# Varying a minibinder against a PEP-CTERM sorting domain-containing protein

The starting design was a 75-residue minibinder with no reliably predicted position on its target, a PEP-CTERM sorting domain-containing protein from Bacteroidota. All structures and outcomes here were computed, not measured.

Target sequence, possibly a single domain: MRKLFLSLVLFGSYMSCAQVGIGTTTPAVSSMLEISSTSDGGITYKGFMPPRVPTISNRNSINPSFGDEGLIVFVAGIECLQIWNGSTWEDIHCLNNISFASMFQNFDLSTGWGYSSDIPFFDNGADGFYGITNSTNGGFSNITTLTNDFLGILDMNDEGTNGTAGFATITFNTINVSGASSGVTLSFDYEFYEFDTGDDVYYTVTIDGIPQTEVQLINGFANLSLNGNVSVNAPPGTTTIGLSIRIRQNGAGDYAGFDNFAIVPN

Starting binder: GKVDISILFKVISSTAKSASAKIRVEDEDGNLLPLLSIQILLADHLLPGSSLDFNLSLKTDEDKVKVYVEFELKD

In silico complex, binder last:
Amino acid sequence: MRKLFLSLVLFGSYMSCAQVGIGTTTPAVSSMLEISSTSDGGITYKGFMPPRVPTISNRNSINPSFGDEGLIVFVAGIECLQIWNGSTWEDIHCLNNISFASMFQNFDLSTGWGYSSDIPFFDNGADGFYGITNSTNGGFSNITTLTNDFLGILDMNDEGTNGTAGFATITFNTINVSGASSGVTLSFDYEFYEFDTGDDVYYTVTIDGIPQTEVQLINGFANLSLNGNVSVNAPPGTTTIGLSIRIRQNGAGDYAGFDNFAIVPN
Amino acid sequence: GKVDISILFKVISSTAKSASAKIRVEDEDGNLLPLLSIQILLADHLLPGSSLDFNLSLKTDEDKVKVYVEFELKD
């Protein structure tokens, strides 16, 4: 009698394998997995922690397929709980829910949006210049629509030991904009003076780690002068945004300026 | 003198993968000025609400010019 009862109890344990209960022996029939918040009769309580990844790059390395809709992770670096929708990762909710404050780089009083360049800044006067300047610096008086300090370029193919005959690339830091529930607008001002053959500018906006198609802002010929503003609207649900600008400029009379880089909530 | 050309491209709604604009400038007799057609290539998937403000200044001896803008959308 005692040995048979023990065998029956052990056999009954093997019969309940279709569902998983954690902290419960009676999971709901509609669930494959039920996690009870208590296992000691309500004396202590515990939660569920989904998989945590440190960075967006680590999240991207999961590389889910189209049929993996419903995958859930918490991305610690941006403090967001996300779900795979078959094509991209969507935010369910972000803990860093402070409203997104605008981000600026005007090379003067608002410098919070950082950047780097693959070519170091240099100053060879009239023979070449790549850096922060203003309209009182020699031939940069030909840049007339940008005020105060701006990023200025003259003869990137400097005759000395600096510069490049090819493209210089300015890369702005990727910014977490998940706090802007209606999306953001990225914008900047530009001016080119007498761009000729071999003078070219392109920009690329990156949204949620996906570079958008590169845009040619100018292809220089016949001393072309051009100025304006670029404004790119990132939709609601955008979590990160970035910008890169590729510049090739060759010629002692050709000037470029960039200023007033901004990311603002919609 | 000079000729100033100001164009604002704004995306209201987009099903196009790309858009471009060609700008040609002619004198009153229909001769193309030394500036060849300027092509503005808008990005594939240009997002609704996005814009490009384009201001071109041309040095010319002409008092008046004709400006033509040819706009092309590609799905």
């Amino acid at each position: 009698m005692r040995k048979l009862f023990l065998s029956l109890v052990l056999f009954g344990s093997y019969m309940s394998c279709a569902q998983v209960g954690i902290g419960t022996t009676t999971p709901a029939v509609s669930s494959m997995l039920e996690i009870s918040s208590t296992s000691d009769g309500g004396i202590t309580y515990k939660g569920f922690m989904p998989p945590r990844v440190p960075t967006i790059s680590n999240r991207n390395s999961i590389n889910p397929s189209f049929g993996d809709e419903g995958l859930i992770v918490f991305v610690a670096g941006i403090e967001c709980l996300q779900i795979w929708n078959g094509s991209t990762w969507e935010d369910i909710h972000c803990l860093n829910n402070i409203s997104f404050a605008s981000m600026f780089q005007n090379f003067d009083l608002s410098t919070g949006w950082g950047y780097s360049s693959d070519i170091p800044f240099f100053d060879n006067g009239a023979d070449g210049f790549y850096g922060i300047t203003n309209s009182t610096n020699g031939g940069f008086s030909n840049i007339t629509t940008l005020t105060n300090d701006f990023l200025g370029i003259l003869d990137m193919n400097d005759e000395g030991t600096n510069g490049t005959a090819g493209f210089a690339t300015i890369t702005f830091n990727t910014i977490n904009v998940s706090g802007a529930s209606s999306g953001v607008t990225l914008s900047f001002d530009y001016e080119f003076y007498e761009f000729d053959t071999g003078d070219d500018v392109y920009y690329t906006v990156t949204i949620d780690g996906i570079p958008q198609t590169e845009v040619q802002l100018i292809n220089g010929f016949a001393n072309l002068s051009l100025n304006g503003n670029v404004s790119v609207n990132a939709p609601p649900g955008t979590t990160t945004i970035g910008l890169s600008i590729r510049i090739r400029q060759n010629g002692a009379g050709d000037y470029a300026g960039f200023d007033n880089f901004a990311i603002v909530p919609n | 003198g000079k000729v100033d050309i100001s164009i604002l491209f704004k995306v209201i709604s987009s099903t196009a993968k790309s858009a471009s604009a060609k700008i040609r400038v002619e004198d009153e007799d229909g001769n193309l000025l030394p500036l060849l057609s300027i092509q503005i290539l808008l990005a594939d998937h240009l997002l609704p609400g996005s814009s490009l403000d384009f201001n071109l200044s041309l040095k010319t001896d002409e008092d008046k010019v004709k400006v033509y803008v040819e706009f092309e959308l590609k799905d």

Each design was made from the best design so far and compared with it. Residues belong to the binder unless labelled as the target's.

## The binder's fourth strand and its surroundings

With F54→K and L56→P, the first design ranked higher than the start, and both mutations were kept. The binder now had a defined pose, in which K54 hydrogen-bonded to the backbone of target L217 and P56 rested against target L226. Lysine offers a donor that phenylalanine lacks, and proline a compact nonpolar ring, so either may have helped.

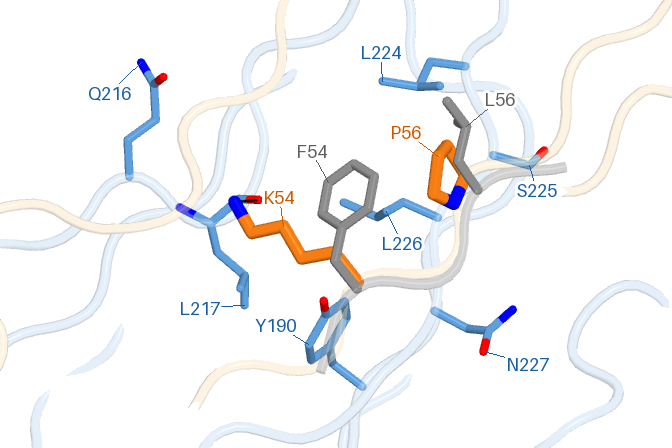
F54→K and L56→P near target L217 and L226, with old side chains gray, new ones orange and target residues blue. The close-ups each come from a single predicted structure, whose polar contacts are dashed; the discussion ignores those that don't recur across predictions.

L52→K with P56→L ranked far lower, leaving no dependable pose. L52 had packed against target V230, a nonpolar neighbor ill suited to a charge, while restoring L56 removed the proline ring from target L226. Either change could explain the drop.

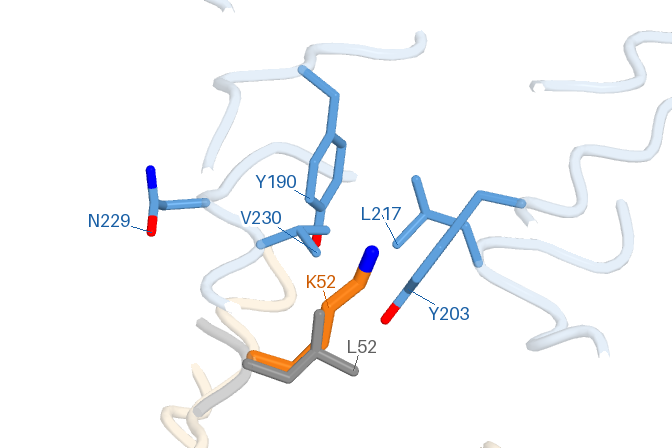
L52→K overlaid on the earlier pose, near target Y203 and V230.

Next came S51→Q and D53→S, which the calculation strongly disfavored. S51 and D53 had paired, backbone to backbone, with target S231 and N229, and D53 had also packed against target G228 and N229. Such pairing needs no particular side chain, yet the binder could no longer be placed reliably, perhaps because the strand's fit had changed.

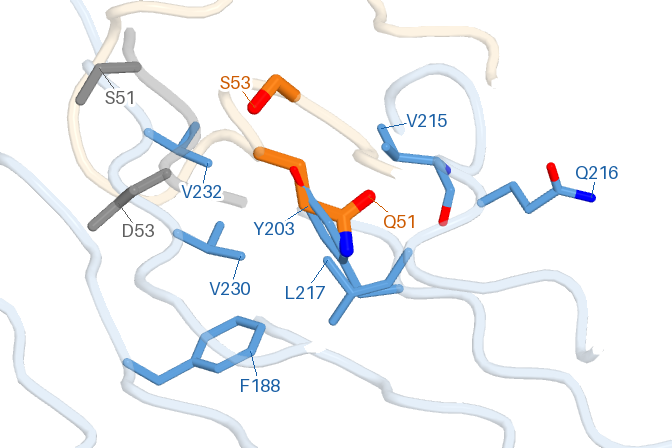
S51→Q and D53→S on the earlier pose, with target Y203, V230 and V232.

The design carrying S37→I and K59→R ranked far lower and had no settled position. S37, in a loop, had made no lasting target contact, whereas K59 had formed a salt bridge with target E194. Arginine preserves that charge, so the cause may have been its different shape or the new loop isoleucine.

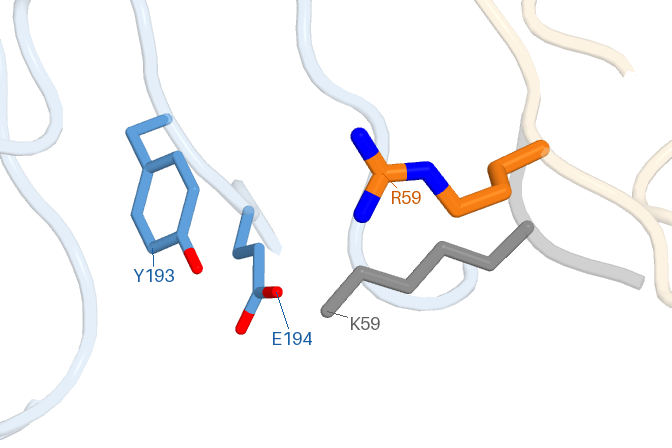
K59→R on the earlier pose, beside target Y193 and E194.

L41→I with D53→T ranked higher and became the best design so far. Position 41, on the third strand, only grazed target Q216 before and after. T53 kept the backbone hydrogen bonds to target Y190 and N229, and traded aspartate's packing for a further bond to the backbone of target N229. Threonine's preference for strands may have steadied the pairing, although isoleucine shares that preference and could also have contributed.

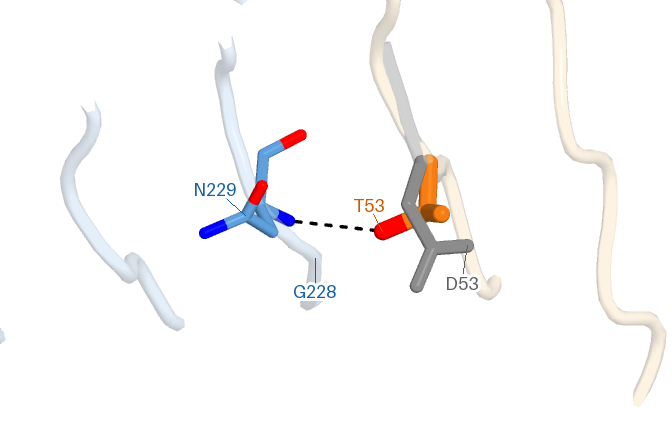
D53→T beside target G228 and N229.

## Along the target strand from S225 to N233

N55→I and S57→Y together were strongly disfavored, and the pose became uncertain. N55 had engaged target N227 through backbone pairing, side-chain hydrogen bonds and packing, while S57 had paired with the backbone of target S225. Isoleucine cannot supply asparagine's side-chain bonds, and tyrosine may have been too bulky.

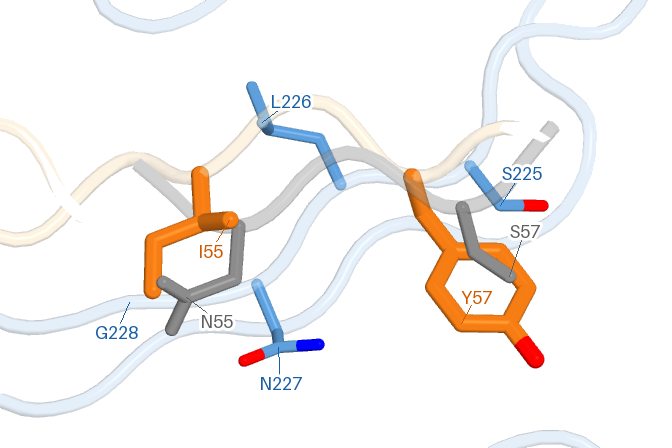
N55→I and S57→Y on the earlier pose, along target S225 to G228.

Combining S51→T with S57→Q gave a design that ranked lower. Both positions retained their backbone pairing, with target S231 and S225 respectively, so the contacts did not explain the decline.

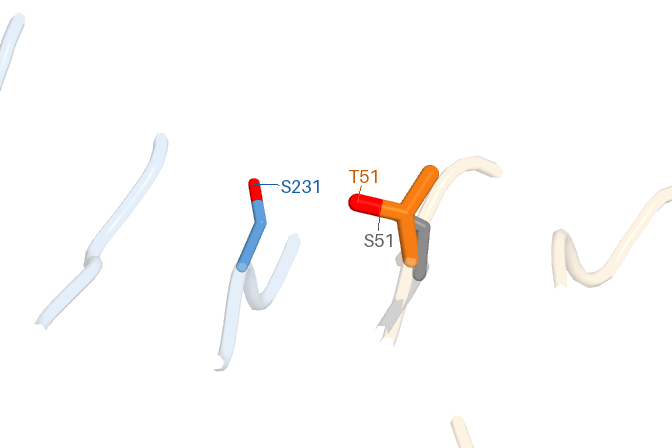
S51→T beside target S231.

G49→L with N55→V ranked far lower and yielded no trustworthy placement. G49 had only brushed target N233, but leucine adds bulk and restricts a flexible backbone. Valine suits strands, yet its side chain cannot hydrogen-bond to target N227 as asparagine's had, a plausible cost.

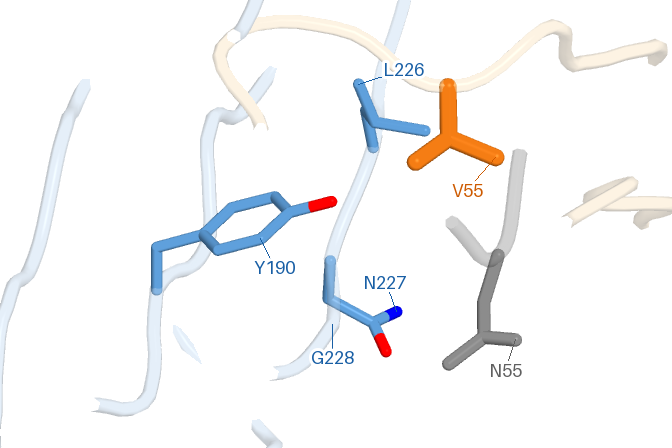
N55→V on the earlier pose, near target L226, N227 and G228.

For I38→Y with S50→Y, the ranking was far lower and the pose unresolved. I38 had lain at the fringe of target L224, while S50 had packed against target V232 and hydrogen-bonded to the backbone of target N233. Tyrosine carries its hydroxyl much farther out than serine, and its ring may have crowded either site.

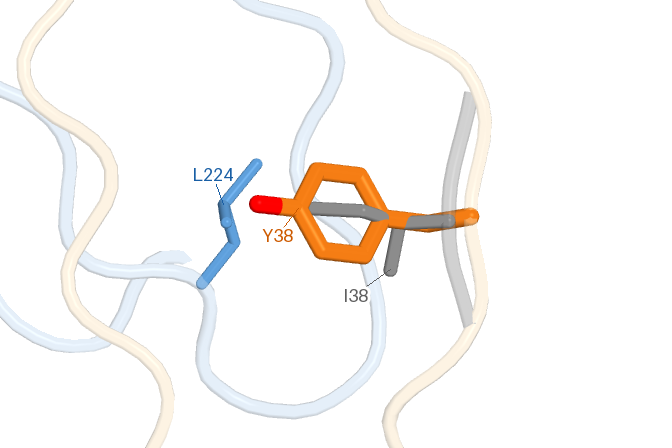
I38→Y on the earlier pose, near target L224.

S14→L and K54→I were strongly disfavored as a pair, with no clear binding mode. S14 had made no steady target contact. K54 had both bonded to the backbone of target L217 and leaned on target L226. Isoleucine might preserve some packing, but it lacks lysine's reach and polar tip.

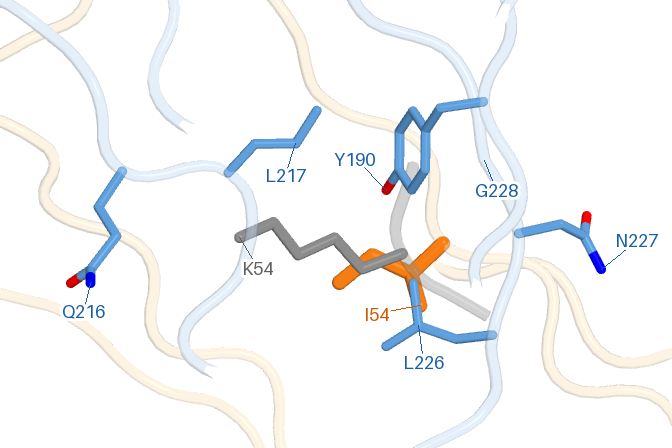
K54→I among target Q216, L217 and L226.

A design with S51→D and K54→F ranked far lower and could not be positioned with confidence. The starting phenylalanine was back, unable to hydrogen-bond to target L217, and P56 did not suffice to hold the pose. That suggested a role for lysine, although aspartate, a poor strand former, may also have disturbed the pairing with target S231.

Before that comparison is read in isolation, its place in the series matters: it followed the design combining D44→G and N55→L, which also ranked far lower and lacked a reliable pose. D44 had only skimmed target E214 and V215, though glycine could have loosened its strand. Leucine resembles asparagine in size but has no amide to offer target N227.

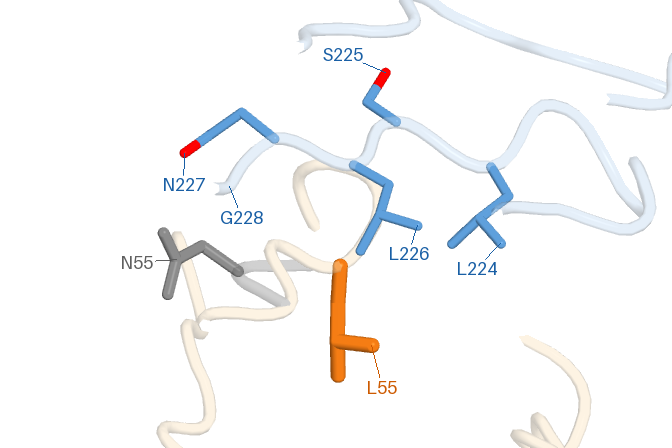
N55→L on the earlier pose, near target S225, L226 and N227.

The S51→D and K54→F design, strongly disfavored like its predecessor, was therefore set aside too. The best design so far still held S51, K54 and N55, with their bonds to target S231, L217 and N227.

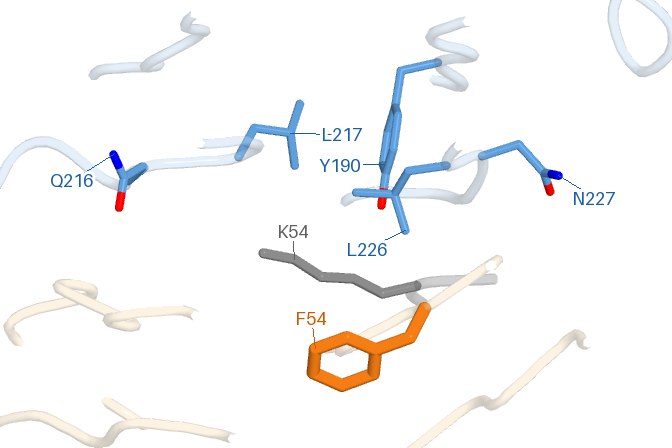
K54→F on the earlier pose, near target Q216, L217 and L226.

## The binder's third strand, loops and side-chain packing

H45→N with P56→A ranked far lower. N45 still packed against target T213, as histidine had, but A56 made only glancing contact with target S225 and L226. Elsewhere, S50 lost its packing against target V232 and S57 its backbone bond to target S225. Proline may have helped seat the strand, though its effect was not isolated.

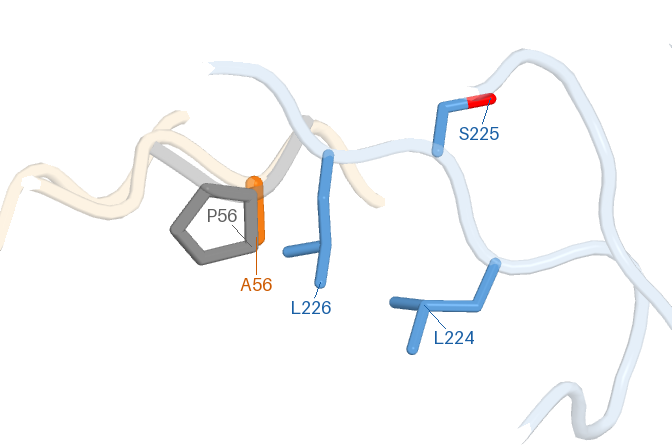
P56→A beside target L224, S225 and L226.

The pair L52→A and K59→A was strongly disfavored by the calculation, which found no convincing pose. Alanine has little of the surface that leucine had presented to target V230, and no charge for the salt bridge with target E194. Either loss may have mattered.

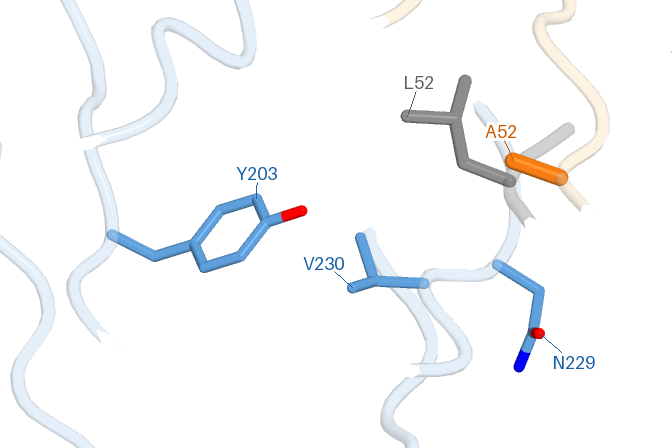
L52→A on the earlier pose, near target Y203, N229 and V230.

I38→P with L42→N ranked far higher, and both mutations were carried forward. Neither new residue made steady target contact; previously, I38 had just grazed target L224 and L42 had made no lasting contact. The gains lay elsewhere: L47 now packed against target Q212, while K54 added a hydrogen bond to the backbone of target Q216 and packing against target L217. A stiffer loop or an altered third strand may have let the binder settle closer.

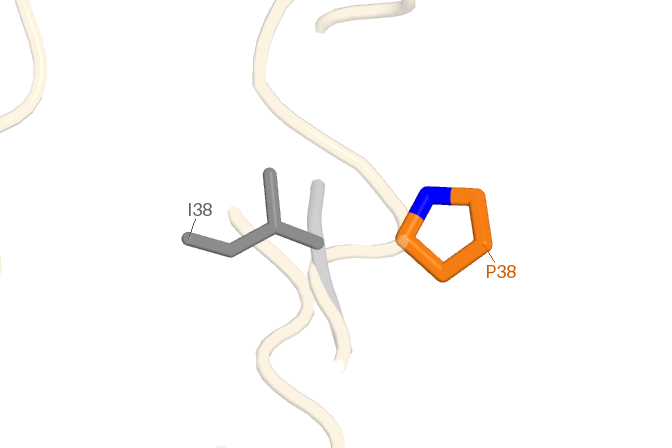
I38→P with the old binder overlaid on the new pose and no target residue near enough to draw.

With P48→V and L52→I, the design ranked far lower. V48 gained a backbone hydrogen bond to target N233, which proline had scarcely reached, and S57 gained packing against target S225. However, I52 packed against target Y203 instead of target V230, and K54 lost its bond to target Q216 and its packing against target L217. Isoleucine's branching or a looser loop may have shifted the binder, at a cost the new contacts did not repay.

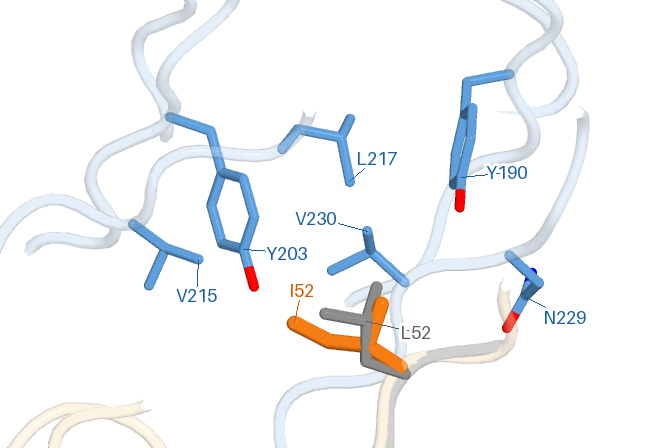
L52→I among target Y203, L217 and V230.

## The whole interface

The best design overall carried I38→P, L41→I, L42→N, D53→T, F54→K and L56→P. It ranked far higher than the start and had a confidently predicted interface.

Final binder: GKVDISILFKVISSTAKSASAKIRVEDEDGNLLPLLSPQIINADHLLPGSSLTKNPSLKTDEDKVKVYVEFELKD

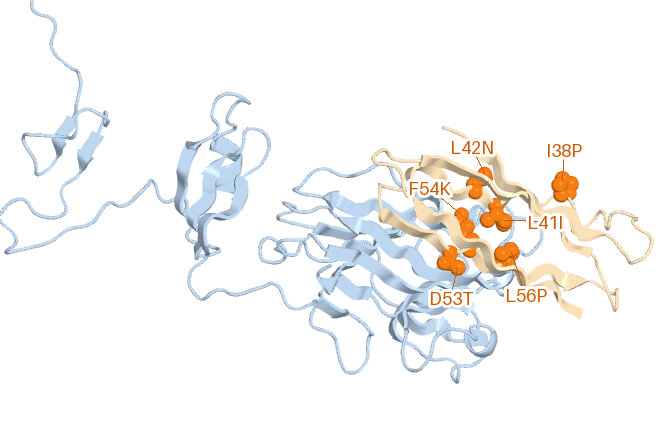
The final complex, with the target pale blue, the binder pale orange and side chains that differ from the start as orange spheres.

The predictions favored a binder strand whose positions 51, 53, 55 and 57 paired with the backbone of target S231, N229, N227 and S225. The preferred side chains there were modest and polar: serine at 51 and 57, threonine at 53, and asparagine at 55 to hydrogen-bond with target N227.

The alternating positions favored a small serine at 50 by target V232, leucine at 52 against target V230, lysine at 54 reaching the backbone of target Q216 and L217, and proline at 56 against target L226. K59 supplied a positive charge for target E194. Alongside, Q39, H45, L46 and L47 packed against target F221, T213, V215 and Q212, while P38 and N42 were favored together without steady contact of their own.

The calculation disfavored designs with nonpolar replacements at 54 or 55, larger residues at 49, 50, 51 or 57, or any tested substitute for L52, P56 or K59. Because every mutation came with a partner, these preferences remain inferences, best supported where different designs pointed the same way.